Side-chain requirements for an antibody Fv against an anti-sigma factor antagonist

A largely helical surface that mixes aliphatic and charged side chains poses a double problem: a binder must exclude water from the former without leaving the latter buried and unpaired. The surface considered here belongs to an anti-sigma factor antagonist from Deferribacterales, and the binder is an antibody Fv. All structures and binding outcomes are computed, and none is measured.

Target sequence: MWEYKNEGGITTVITPPKSINYDTLEDFRKLVRELAESGCVKAVINMNRTIYIDSSGLGTLVKAAADLRHSGGDLRLAAVSPGITDILRITSLHKVLKVYKDTESALKSYG

Starting Fv: VH: QVQLVQSGAEVKKPGASVKVSCKASGYTFDFFYSNWVRQAPGQGLEWMGLILNTVDVTNYAQKLQGRVTMTTDTSTSTAYMELRSLRSDDTAVYYCARGFDPNGREYWGQGTLVTVSS VL: DIQMTQSPSSLSASVGDRVTITCKASQNIDTFVGWYQQKPGKAPKRLIYSASYLASGVPSRFSGSGSGTEFTLTISNLQPEDFATYYCQQVYNGPLTFGQGTKLEIK

Co-folded model of the target and the binder:
Amino acid sequence: MWEYKNEGGITTVITPPKSINYDTLEDFRKLVRELAESGCVKAVINMNRTIYIDSSGLGTLVKAAADLRHSGGDLRLAAVSPGITDILRITSLHKVLKVYKDTESALKSYG
Amino acid sequence: QVQLVQSGAEVKKPGASVKVSCKASGYTFDFFYSNWVRQAPGQGLEWMGLILNTVDVTNYAQKLQGRVTMTTDTSTSTAYMELRSLRSDDTAVYYCARGFDPNGREYWGQGTLVTVSS
Amino acid sequence: DIQMTQSPSSLSASVGDRVTITCKASQNIDTFVGWYQQKPGKAPKRLIYSASYLASGVPSRFSGSGSGTEFTLTISNLQPEDFATYYCQQVYNGPLTFGQGTKLEIK
């Protein structure tokens, strides 16, 4: 299940399930839409528990980042596993998605 | 059973184009990305590029930029690689591969021999 | 382009031996290296990802290590099925270049 916690103001930490795939993505898309509509547009994805992501998941993260950027925010990744880090680099998505060591660093990056 | 079946061997003249297909089965095509790698006879592996199967995101080898196009058809679970302006040094076996999953596995097609002869 | 230089280009060993194959990157690539095994007439098989993580189904006698510019693949207790050509690949930046290969032959 996708979990989330508002960290004050317009910043939210989102924790994905173990696998980010087609079956789990609709709840995430709804959450991003709600965040954008409510002005909570600074998101951190805590990838600490996530060990798998497929191309649907990758595409959805990219689109969510674009949508939040359009609303004046961003979507930033934290605690990405070695395997998923490789996938991000293989696909060149590390150039599009900002990645941080941990949630604290990612939150601080918003200023 | 994960399976990638590529189109058959081809013989081409210099200057022509080739389009190799890679039909996937045994998994949900949309959830993965497709890699293309080639190997000239007696030579090592050369990465050509990749494409995410469900979004317009590609990454091509610099030396092939401008000559290669990778596409997918999700309705038929098929990836395609087209190489244009063929030269004799494009003679190789061309492989498609399903991008690796969290267990580090990759699945590869059987390879397609493309021979470019004058 | 990031070049990956493997050494040795070939080696001979006996069943039961321990061998080490080295791959050097032309720049710092952190741990973004994979290792592949290829047998004649077959597609390559992924052994190692992220420099040191074993792909599922790969025997534990295979191991990888390294970071920065130098990486190693170690095969302990060689088995007859391990005689093949081995490639490293950098996945730090495109193009995702392979090393030139190391042919491991039975002595």
């Amino acid at each position: 299940m996708w979990e989330y916690k508002n960290e004050g103001g317009i910043t939210t930490v989102i924790t994905p399930p173990k696998s980010i795939n087609y079956d789990t993505l609709e709840d995430f898309r709804k959450l991003v839409r709600e965040l954008a509509e409510s002005g909570c547009v600074k998101a951190v994805i805590n990838m600490n528990r996530t060990i798998y992501i497929d191309s649907s998941g990758l595409g959805t993260l990219v689109k969510a980042a674009a949508d939040l950027r359009h609303s004046g925010g961003d979507l930033r990744l934290a605690a990405v596993s070695p395997g998923i880090t490789d996938i991000l680099r293989i696909t060149s998505l590390h150039k599009v998605l900002k990645v941080y060591k941990d949630t604290e660093s990612a939150l601080k990056s918003y200023g | 059973q994960v399976q990638l079946v590529q189109s058959g061997a081809e013989v081409k003249k210099p200057g022509a184009s080739v389009k190799v297909s890679c039909k996937a089965s045994g998994y949900t095509f949309d959830f993965f990305y497709s890699n293309w790698v080639r190997q000239a006879p007696g030579q090592g592996l050369e990465w050509m590029g990749l494409i995410l199967n469900t979004v317009d995101v590609t990454n091509y080898a610099q030396k092939l930029q401008g000559r290669v196009t990778m596409t997918t058809d999700t309705s038929t679970s098929t990836a395609y690689m087209e190489l244009r302006s063929l030269r004799s040094d494009d003679t190789a076996v061309y492989y498609c591969a399903r991008g690796f999953d969290p267990n580090g596995r990759e699945y590869w097609g059987q390879g397609t021999l493309v021979t470019v002869s004058s | 382009d990031i070049q990956m230089t493997q050494s040795p280009s070939s080696l001979s060993a006996s069943v039961g031996d321990r061998v080490t194959i080295t791959c050097k990157a032309s720049q710092n690539i952190d741990t973004f290296v994979g290792w592949y095994q290829q047998k004649p007439g077959k597609a390559p098989k992924r052994l190692i990802y992220s420099a040191s993580y074993l792909a599922s189904g790969v025997p534990s006698r295979f191991s990888g290590s390294g970071s920065g510019t130098e990486f190693t693949l170690t095969i302990s207790n060689l088995q007859p099925e391990d005689f093949a050509t081995y490639y490293c690949q950098q996945v730090y930046n495109g193009p995702l270049t392979f090393g030139q290969g190391t042919k491991l032959e039975i002595k």

Numbering is sequential along each chain and follows no antibody scheme. Each design is made from, and compared with, the best so far, called the reference.

(1) Light-chain V91I alters CDR-L3 of the starting Fv, which has no reliable pose from which to read contacts. For this variant, we expect stronger binding, and it becomes the reference. The isoleucine lies against target D86, R89 and I90, and its extra carbon probably improves the fit to this helix.

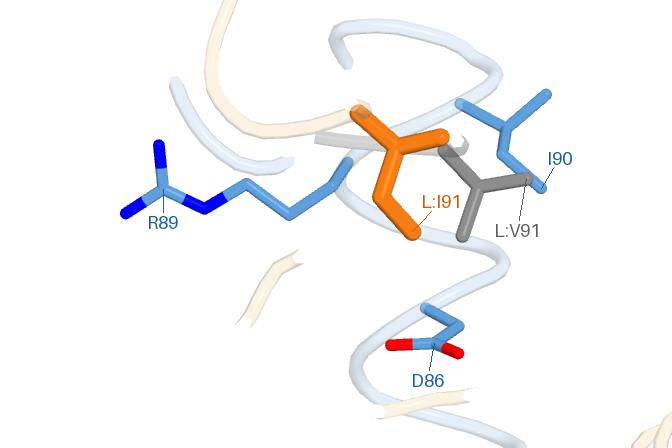
Light-chain V91I beside target D86, R89 and I90, with the old side chain gray, the new one orange and target residues blue. Throughout, dashed lines are the polar contacts of just the one model drawn; the text counts only contacts that most of the models share.

(2) Heavy-chain F100P replaces a CDR-H3 residue that has no persistent target contact. The change is predicted to hurt binding severely and is discarded. The complex is no longer modelled with confidence, perhaps because proline constrains the loop unfavorably in this background.

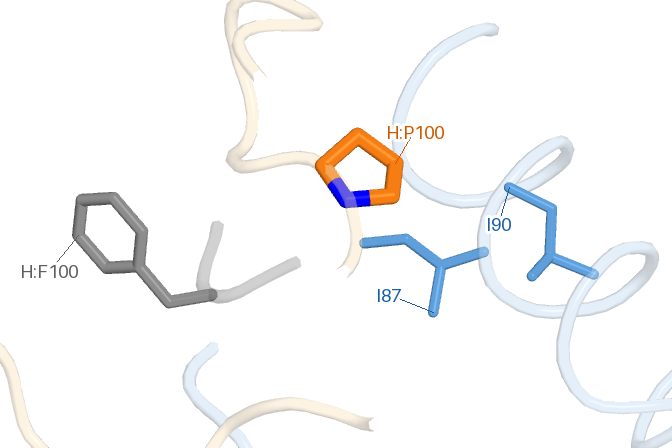
Heavy-chain F100P, laid onto the earlier pose, near target I87 and I90.

(3) Heavy-chain P102Y replaces a CDR-H3 proline resting on target Y52 and I84. It merits attention because it is predicted to impair binding, and the reference stands. No dependable pose emerges; the loop may need proline's rigidity or compactness.

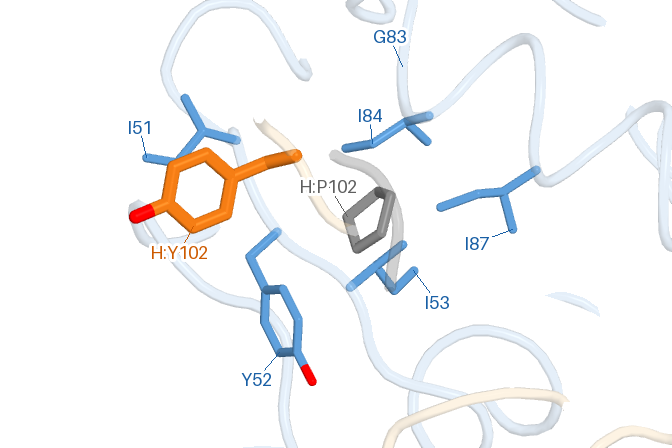
Heavy-chain P102Y near target Y52, I84 and I87.

(4) Heavy-chain F32Y is combined with light-chain F32A, Y49M and L96F. The heavy-chain phenylalanine contacts target D54, S55, L58 and I87, while the light-chain residues cover target P82, G83, T85, D86, R89 and I90. Engineered into the reference, these mutations greatly loosen predicted binding and are dropped. The pose becomes uncertain, and no single mutation can be blamed.

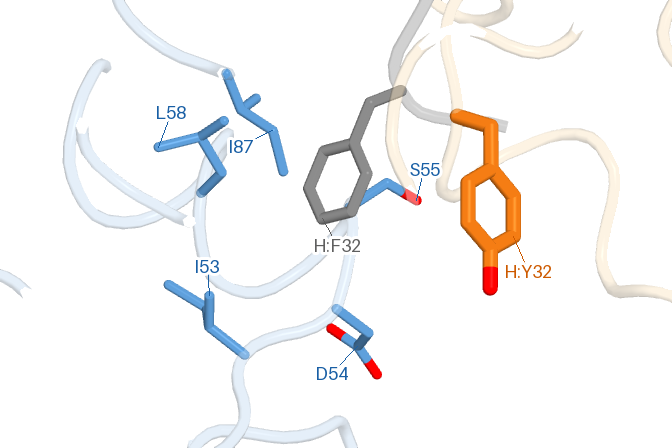
Heavy-chain F32Y, laid onto the earlier pose, near target D54, S55, L58 and I87.

(5) Heavy-chain F31G removes a CDR-H1 ring that only grazes target S55. The variant is modelled as about as good a binder as the reference, which is retained. Glycine lightly brushes target D54 and S55, and heavy-chain T54 gains a hydrogen bond to the target S55 backbone. The ring appears dispensable.

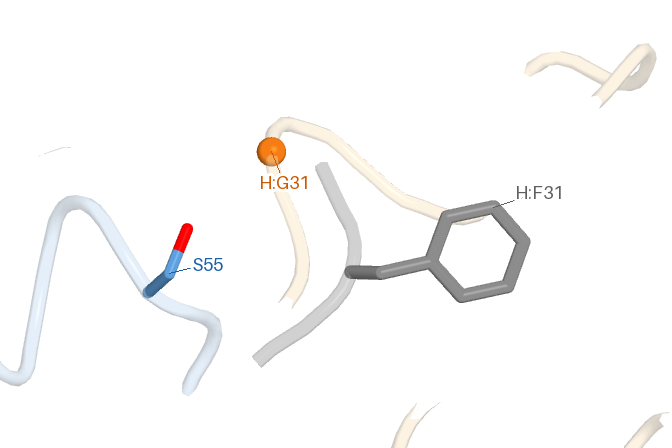
Heavy-chain F31G near target S55, with the old binder laid onto the new pose.

(6) Heavy-chain Y33I replaces a CDR-H1 tyrosine lying against target I90 and T91. For this variant, we expect weaker binding, so it is not kept. Its placement is unreliable, possibly because nothing here compensates for the lost aromatic packing.

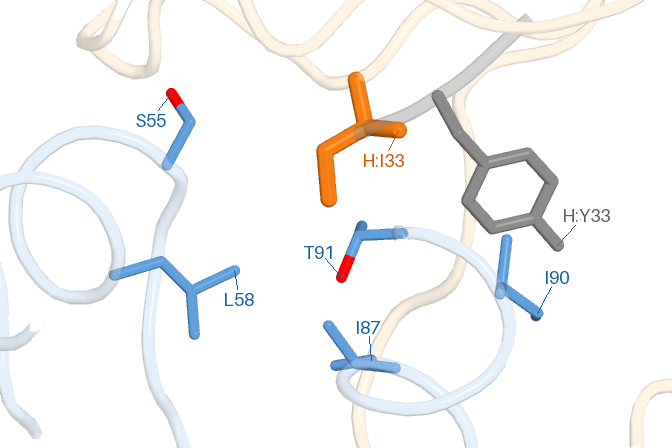
Heavy-chain Y33I near target I87, I90 and T91.

(7) Heavy-chain F32S and Y33T accompany light-chain Y49K. The original rings meet, respectively, target D54, S55, L58 and I87; target I90 and T91; and target P82, G83 and D86. The change hurts predicted binding greatly and is rejected. No credible pose remains, plausibly because polar side chains replace so much aromatic surface at once.

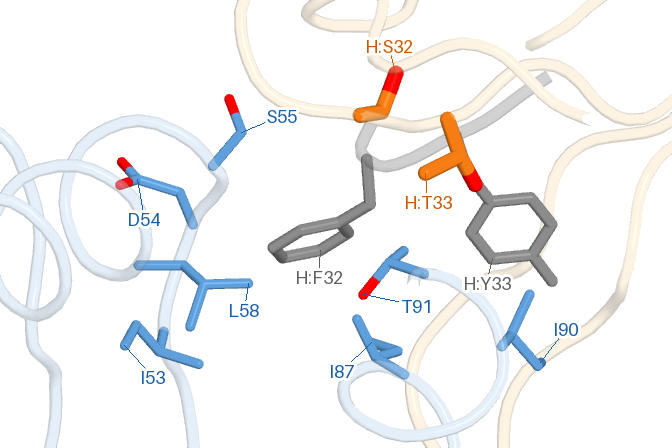
Heavy-chain F32S and Y33T, laid onto the earlier pose, near target S55, L58, I87, I90 and T91.

(8) Heavy-chain L52F and V55L, in CDR-H2, join light-chain N93D, in CDR-L3. Beforehand, the leucine contacts target T91 and L93, the valine has no stable partner, and the asparagine hydrogen-bonds to target H94. The combination merits attention because it improves predicted binding, becoming the reference. Heavy-chain F52 additionally reaches target S55 and L58, heavy-chain L55 meets target G59, V62 and L93, and light-chain D93 forms a salt bridge with target K95. Broader nonpolar contact and charge pairing may together outweigh a lost hydrogen bond from the heavy-chain D30 backbone to target S55.

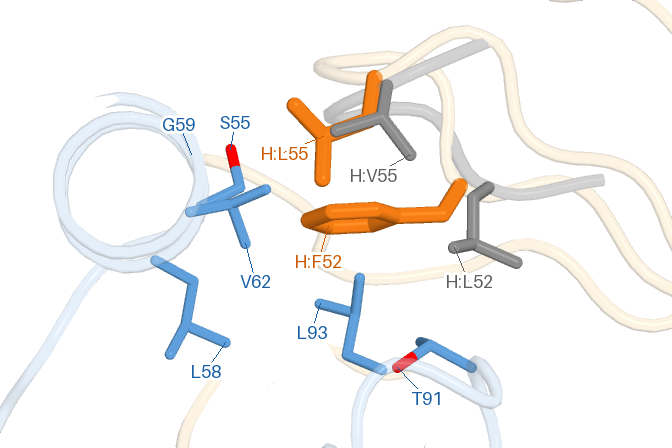
Heavy-chain L52F and V55L near target S55, L58, G59, V62, T91 and L93.

(9) Heavy-chain V57I enlarges a CDR-H2 residue in marginal contact with target T91. Engineered into the reference, the mutation tightens predicted binding and is carried forward. Isoleucine settles against target L93, suggesting that its added length reaches a hydrophobic partner that valine misses.

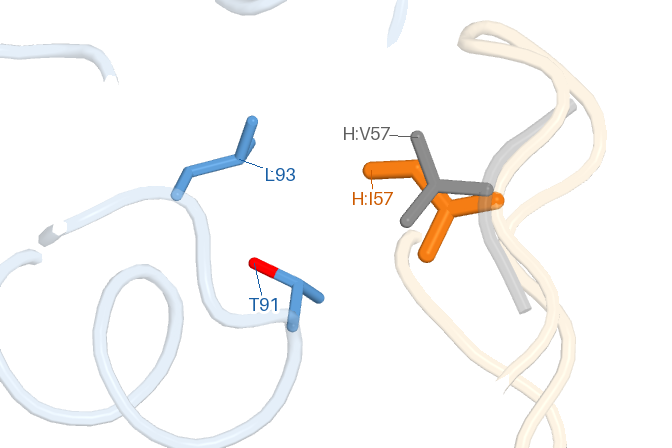
Heavy-chain V57I near target T91 and L93.

(10) Heavy-chain Y33T, T54D, T58I and F100P are made together. In the reference heavy chain, Y33 contacts target I90 and T91, T54 hydrogen-bonds to target S55, T58 has no lasting contact, and F100 skims target Y52. The variant is predicted to be a better binder and becomes the reference. Proline now rests on target I90, the new threonine grazes target S55 and T91, and neither the aspartate nor the isoleucine engages steadily. Heavy-chain F31 gains backbone hydrogen bonds to target S55, while heavy-chain F32 releases target I53, D54 and S55. Since F100P alone is predicted to be damaging in design 2, context evidently matters: shrinking heavy-chain residue 33 may open target I90 to the proline, although no design isolates this.

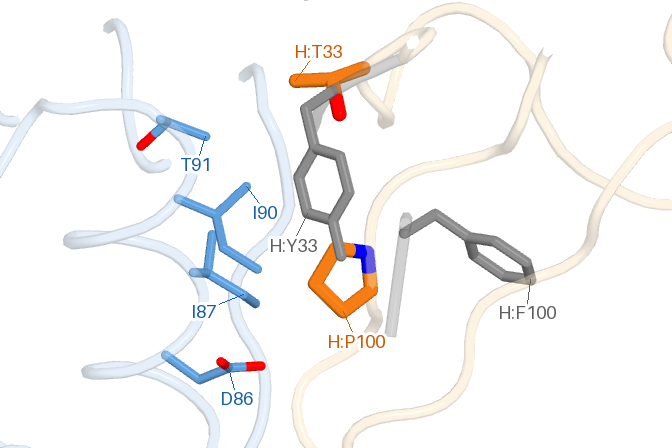
Heavy-chain Y33T and F100P near target D86, I87, I90 and T91.

(11) Light-chain D93S removes the carboxylate paired with target K95. For this variant, we expect much weaker binding, and aspartate stays. Serine makes only glancing contact with target R89, which suggests that this basic edge favors a negative charge.

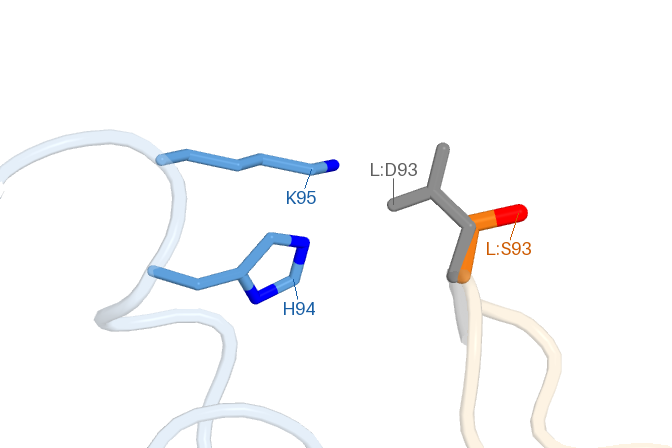
Light-chain D93S near target H94 and K95.

(12) Heavy-chain F29L and F31G accompany light-chain A55I. Of the original residues, only heavy-chain F31 engages the target, contacting its Y22 and D54 and hydrogen-bonding through the backbone to its S55. The change helps predicted binding and is adopted. Glycine scarcely reaches target S55, and the other new residues make no consistent contact. Heavy-chain D54 now hydrogen-bonds to target S55, heavy-chain F52 trades target L93 for L58, and heavy-chain P102 leaves target I84. These shifts do not clearly explain the gain.

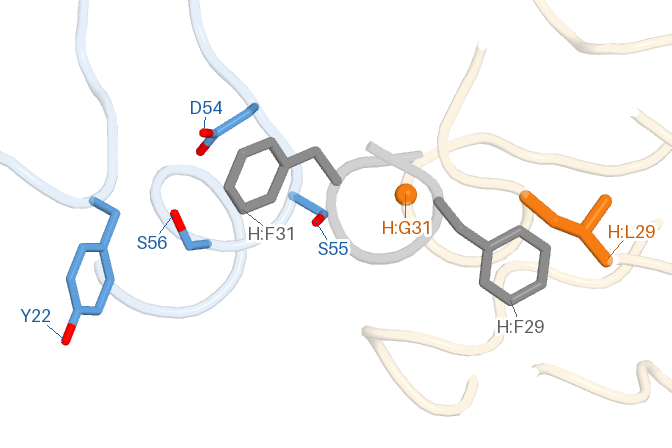
Heavy-chain F31G and F29L near target Y22, D54, S55 and S56.

(13) Heavy-chain G31S, F52L and D56G alter a glycine grazing target S55, a ring against target S55, L58 and T91, and an aspartate without a steady partner. The set merits attention because it leaves predicted binding about level, and the reference stands. Leucine retains only target S55. Heavy-chain S31 and D30 gain backbone hydrogen bonds to that serine as heavy-chain D54 loses its bond, so gains and losses may cancel.

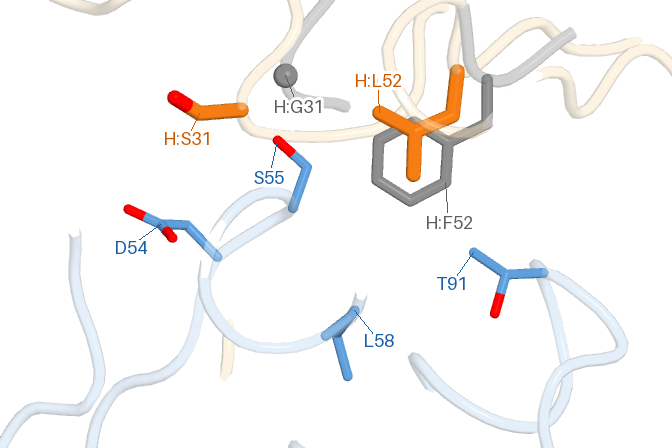
Heavy-chain F52L and G31S near target D54, S55, L58 and T91.

(14) Light-chain Y92W enlarges a CDR-L3 residue that lies against target R89 and hydrogen-bonds to it through the backbone. Engineered into the reference, the mutation preserves predicted binding but is not adopted. Tryptophan keeps the same interactions, so the larger ring apparently adds little.

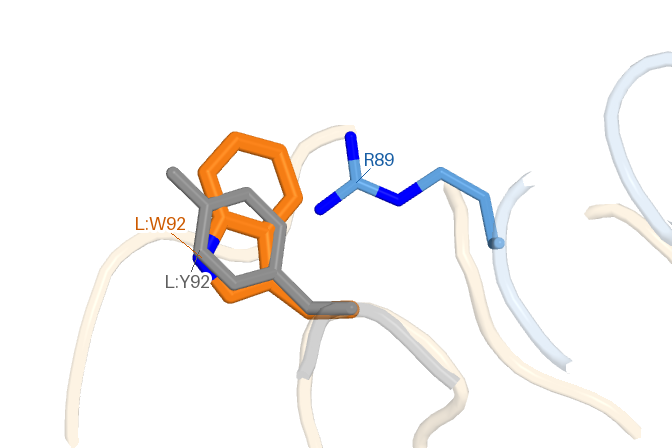
Light-chain Y92W near target R89.

(15) Heavy-chain P100G removes the ring resting on target I90. The variant is modelled as a far worse binder than the reference, and proline stays. Glycine merely brushes target I87, and probably sacrifices both nonpolar contact and loop rigidity.

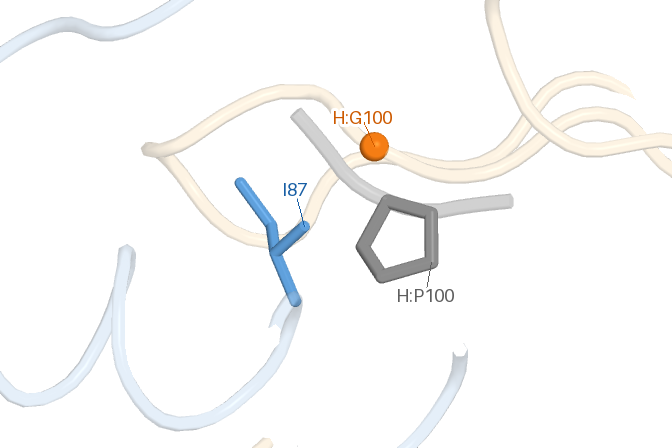
Heavy-chain P100G near target I87, with the old binder laid onto the new pose.

(16) Heavy-chain G104Q adds a side chain where CDR-H3 just reaches target D86. For this variant, we expect far weaker binding, and it is set aside. Glutamine contacts target G83 and heavy-chain P100 gains target I87, but heavy-chain L55 and P102 lose target L58 and I87, respectively. The added bulk may shift the Fv on the target.

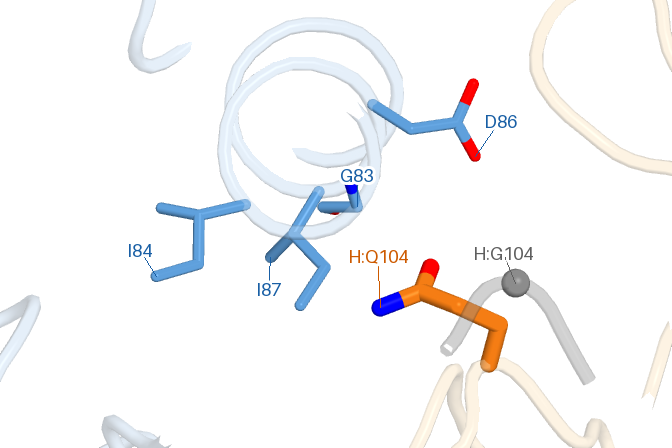
Heavy-chain G104Q near target G83, I84, D86 and I87.

(17) Heavy-chain P102T joins light-chain F32W and I91R. The proline contacts target Y52 and I87, the phenylalanine target T85 and R89, and the isoleucine target D86, R89 and I90. The change hurts predicted binding and is not kept. Threonine hydrogen-bonds to the target I51 backbone, tryptophan keeps the old partners, and arginine forms a salt bridge with target D86, which light-chain Y49 no longer contacts. The new polar bonds may not repay the cost of shedding water, but the mutations cannot be judged separately.

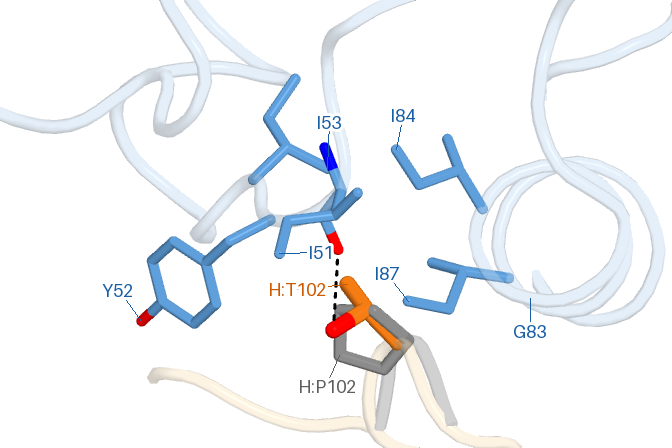
Heavy-chain P102T near target I51, Y52, I84 and I87.

The best overall is design 12, which has a confidently modelled interface and is predicted to bind far better than the start. It carries heavy-chain F29L, F31G, Y33T, L52F, T54D, V55L, V57I, T58I and F100P, with light-chain A55I, V91I and N93D.

Final Fv: VH: QVQLVQSGAEVKKPGASVKVSCKASGYTLDGFTSNWVRQAPGQGLEWMGLIFNDLDIINYAQKLQGRVTMTTDTSTSTAYMELRSLRSDDTAVYYCARGPDPNGREYWGQGTLVTVSS VL: DIQMTQSPSSLSASVGDRVTITCKASQNIDTFVGWYQQKPGKAPKRLIYSASYLISGVPSRFSGSGSGTEFTLTISNLQPEDFATYYCQQIYDGPLTFGQGTKLEIK

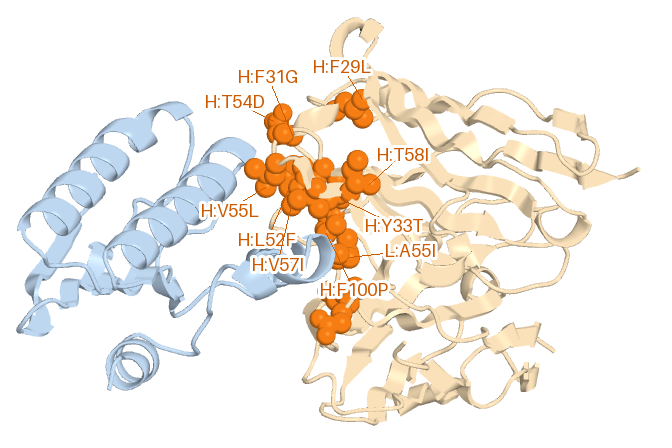
The final complex, with the target pale blue, the binder pale orange and side chains that differ from the start as orange spheres.

The predictions favor nonpolar cover for the target's aliphatic surface. Heavy-chain F52, L55 and I57 together cover target L58, T91 and L93, and heavy-chain P102 meets target Y52 and I87. Heavy-chain L50 and P100 and light-chain I91 and L96 surround target I90. Light-chain aromatics F32, Y49, Y53 and Y92 line the target helix from P82 to R89, with tryptophan tolerated at the last of these positions.

Around this core, the models favor complementary polar groups: light-chain R46 against target D86, a hydrogen-bond partner for target S55, and especially an acid at light-chain 93 near target R89, H94 and K95. They disfavor trading that acid for serine, glycine at heavy-chain 100, added bulk at heavy-chain 102 or 104, and replacing several contacting aromatics at once. Proline at heavy-chain 100 and a smaller residue at heavy-chain 33 are favored only in combination with other mutations, so neither should be assumed to transfer alone.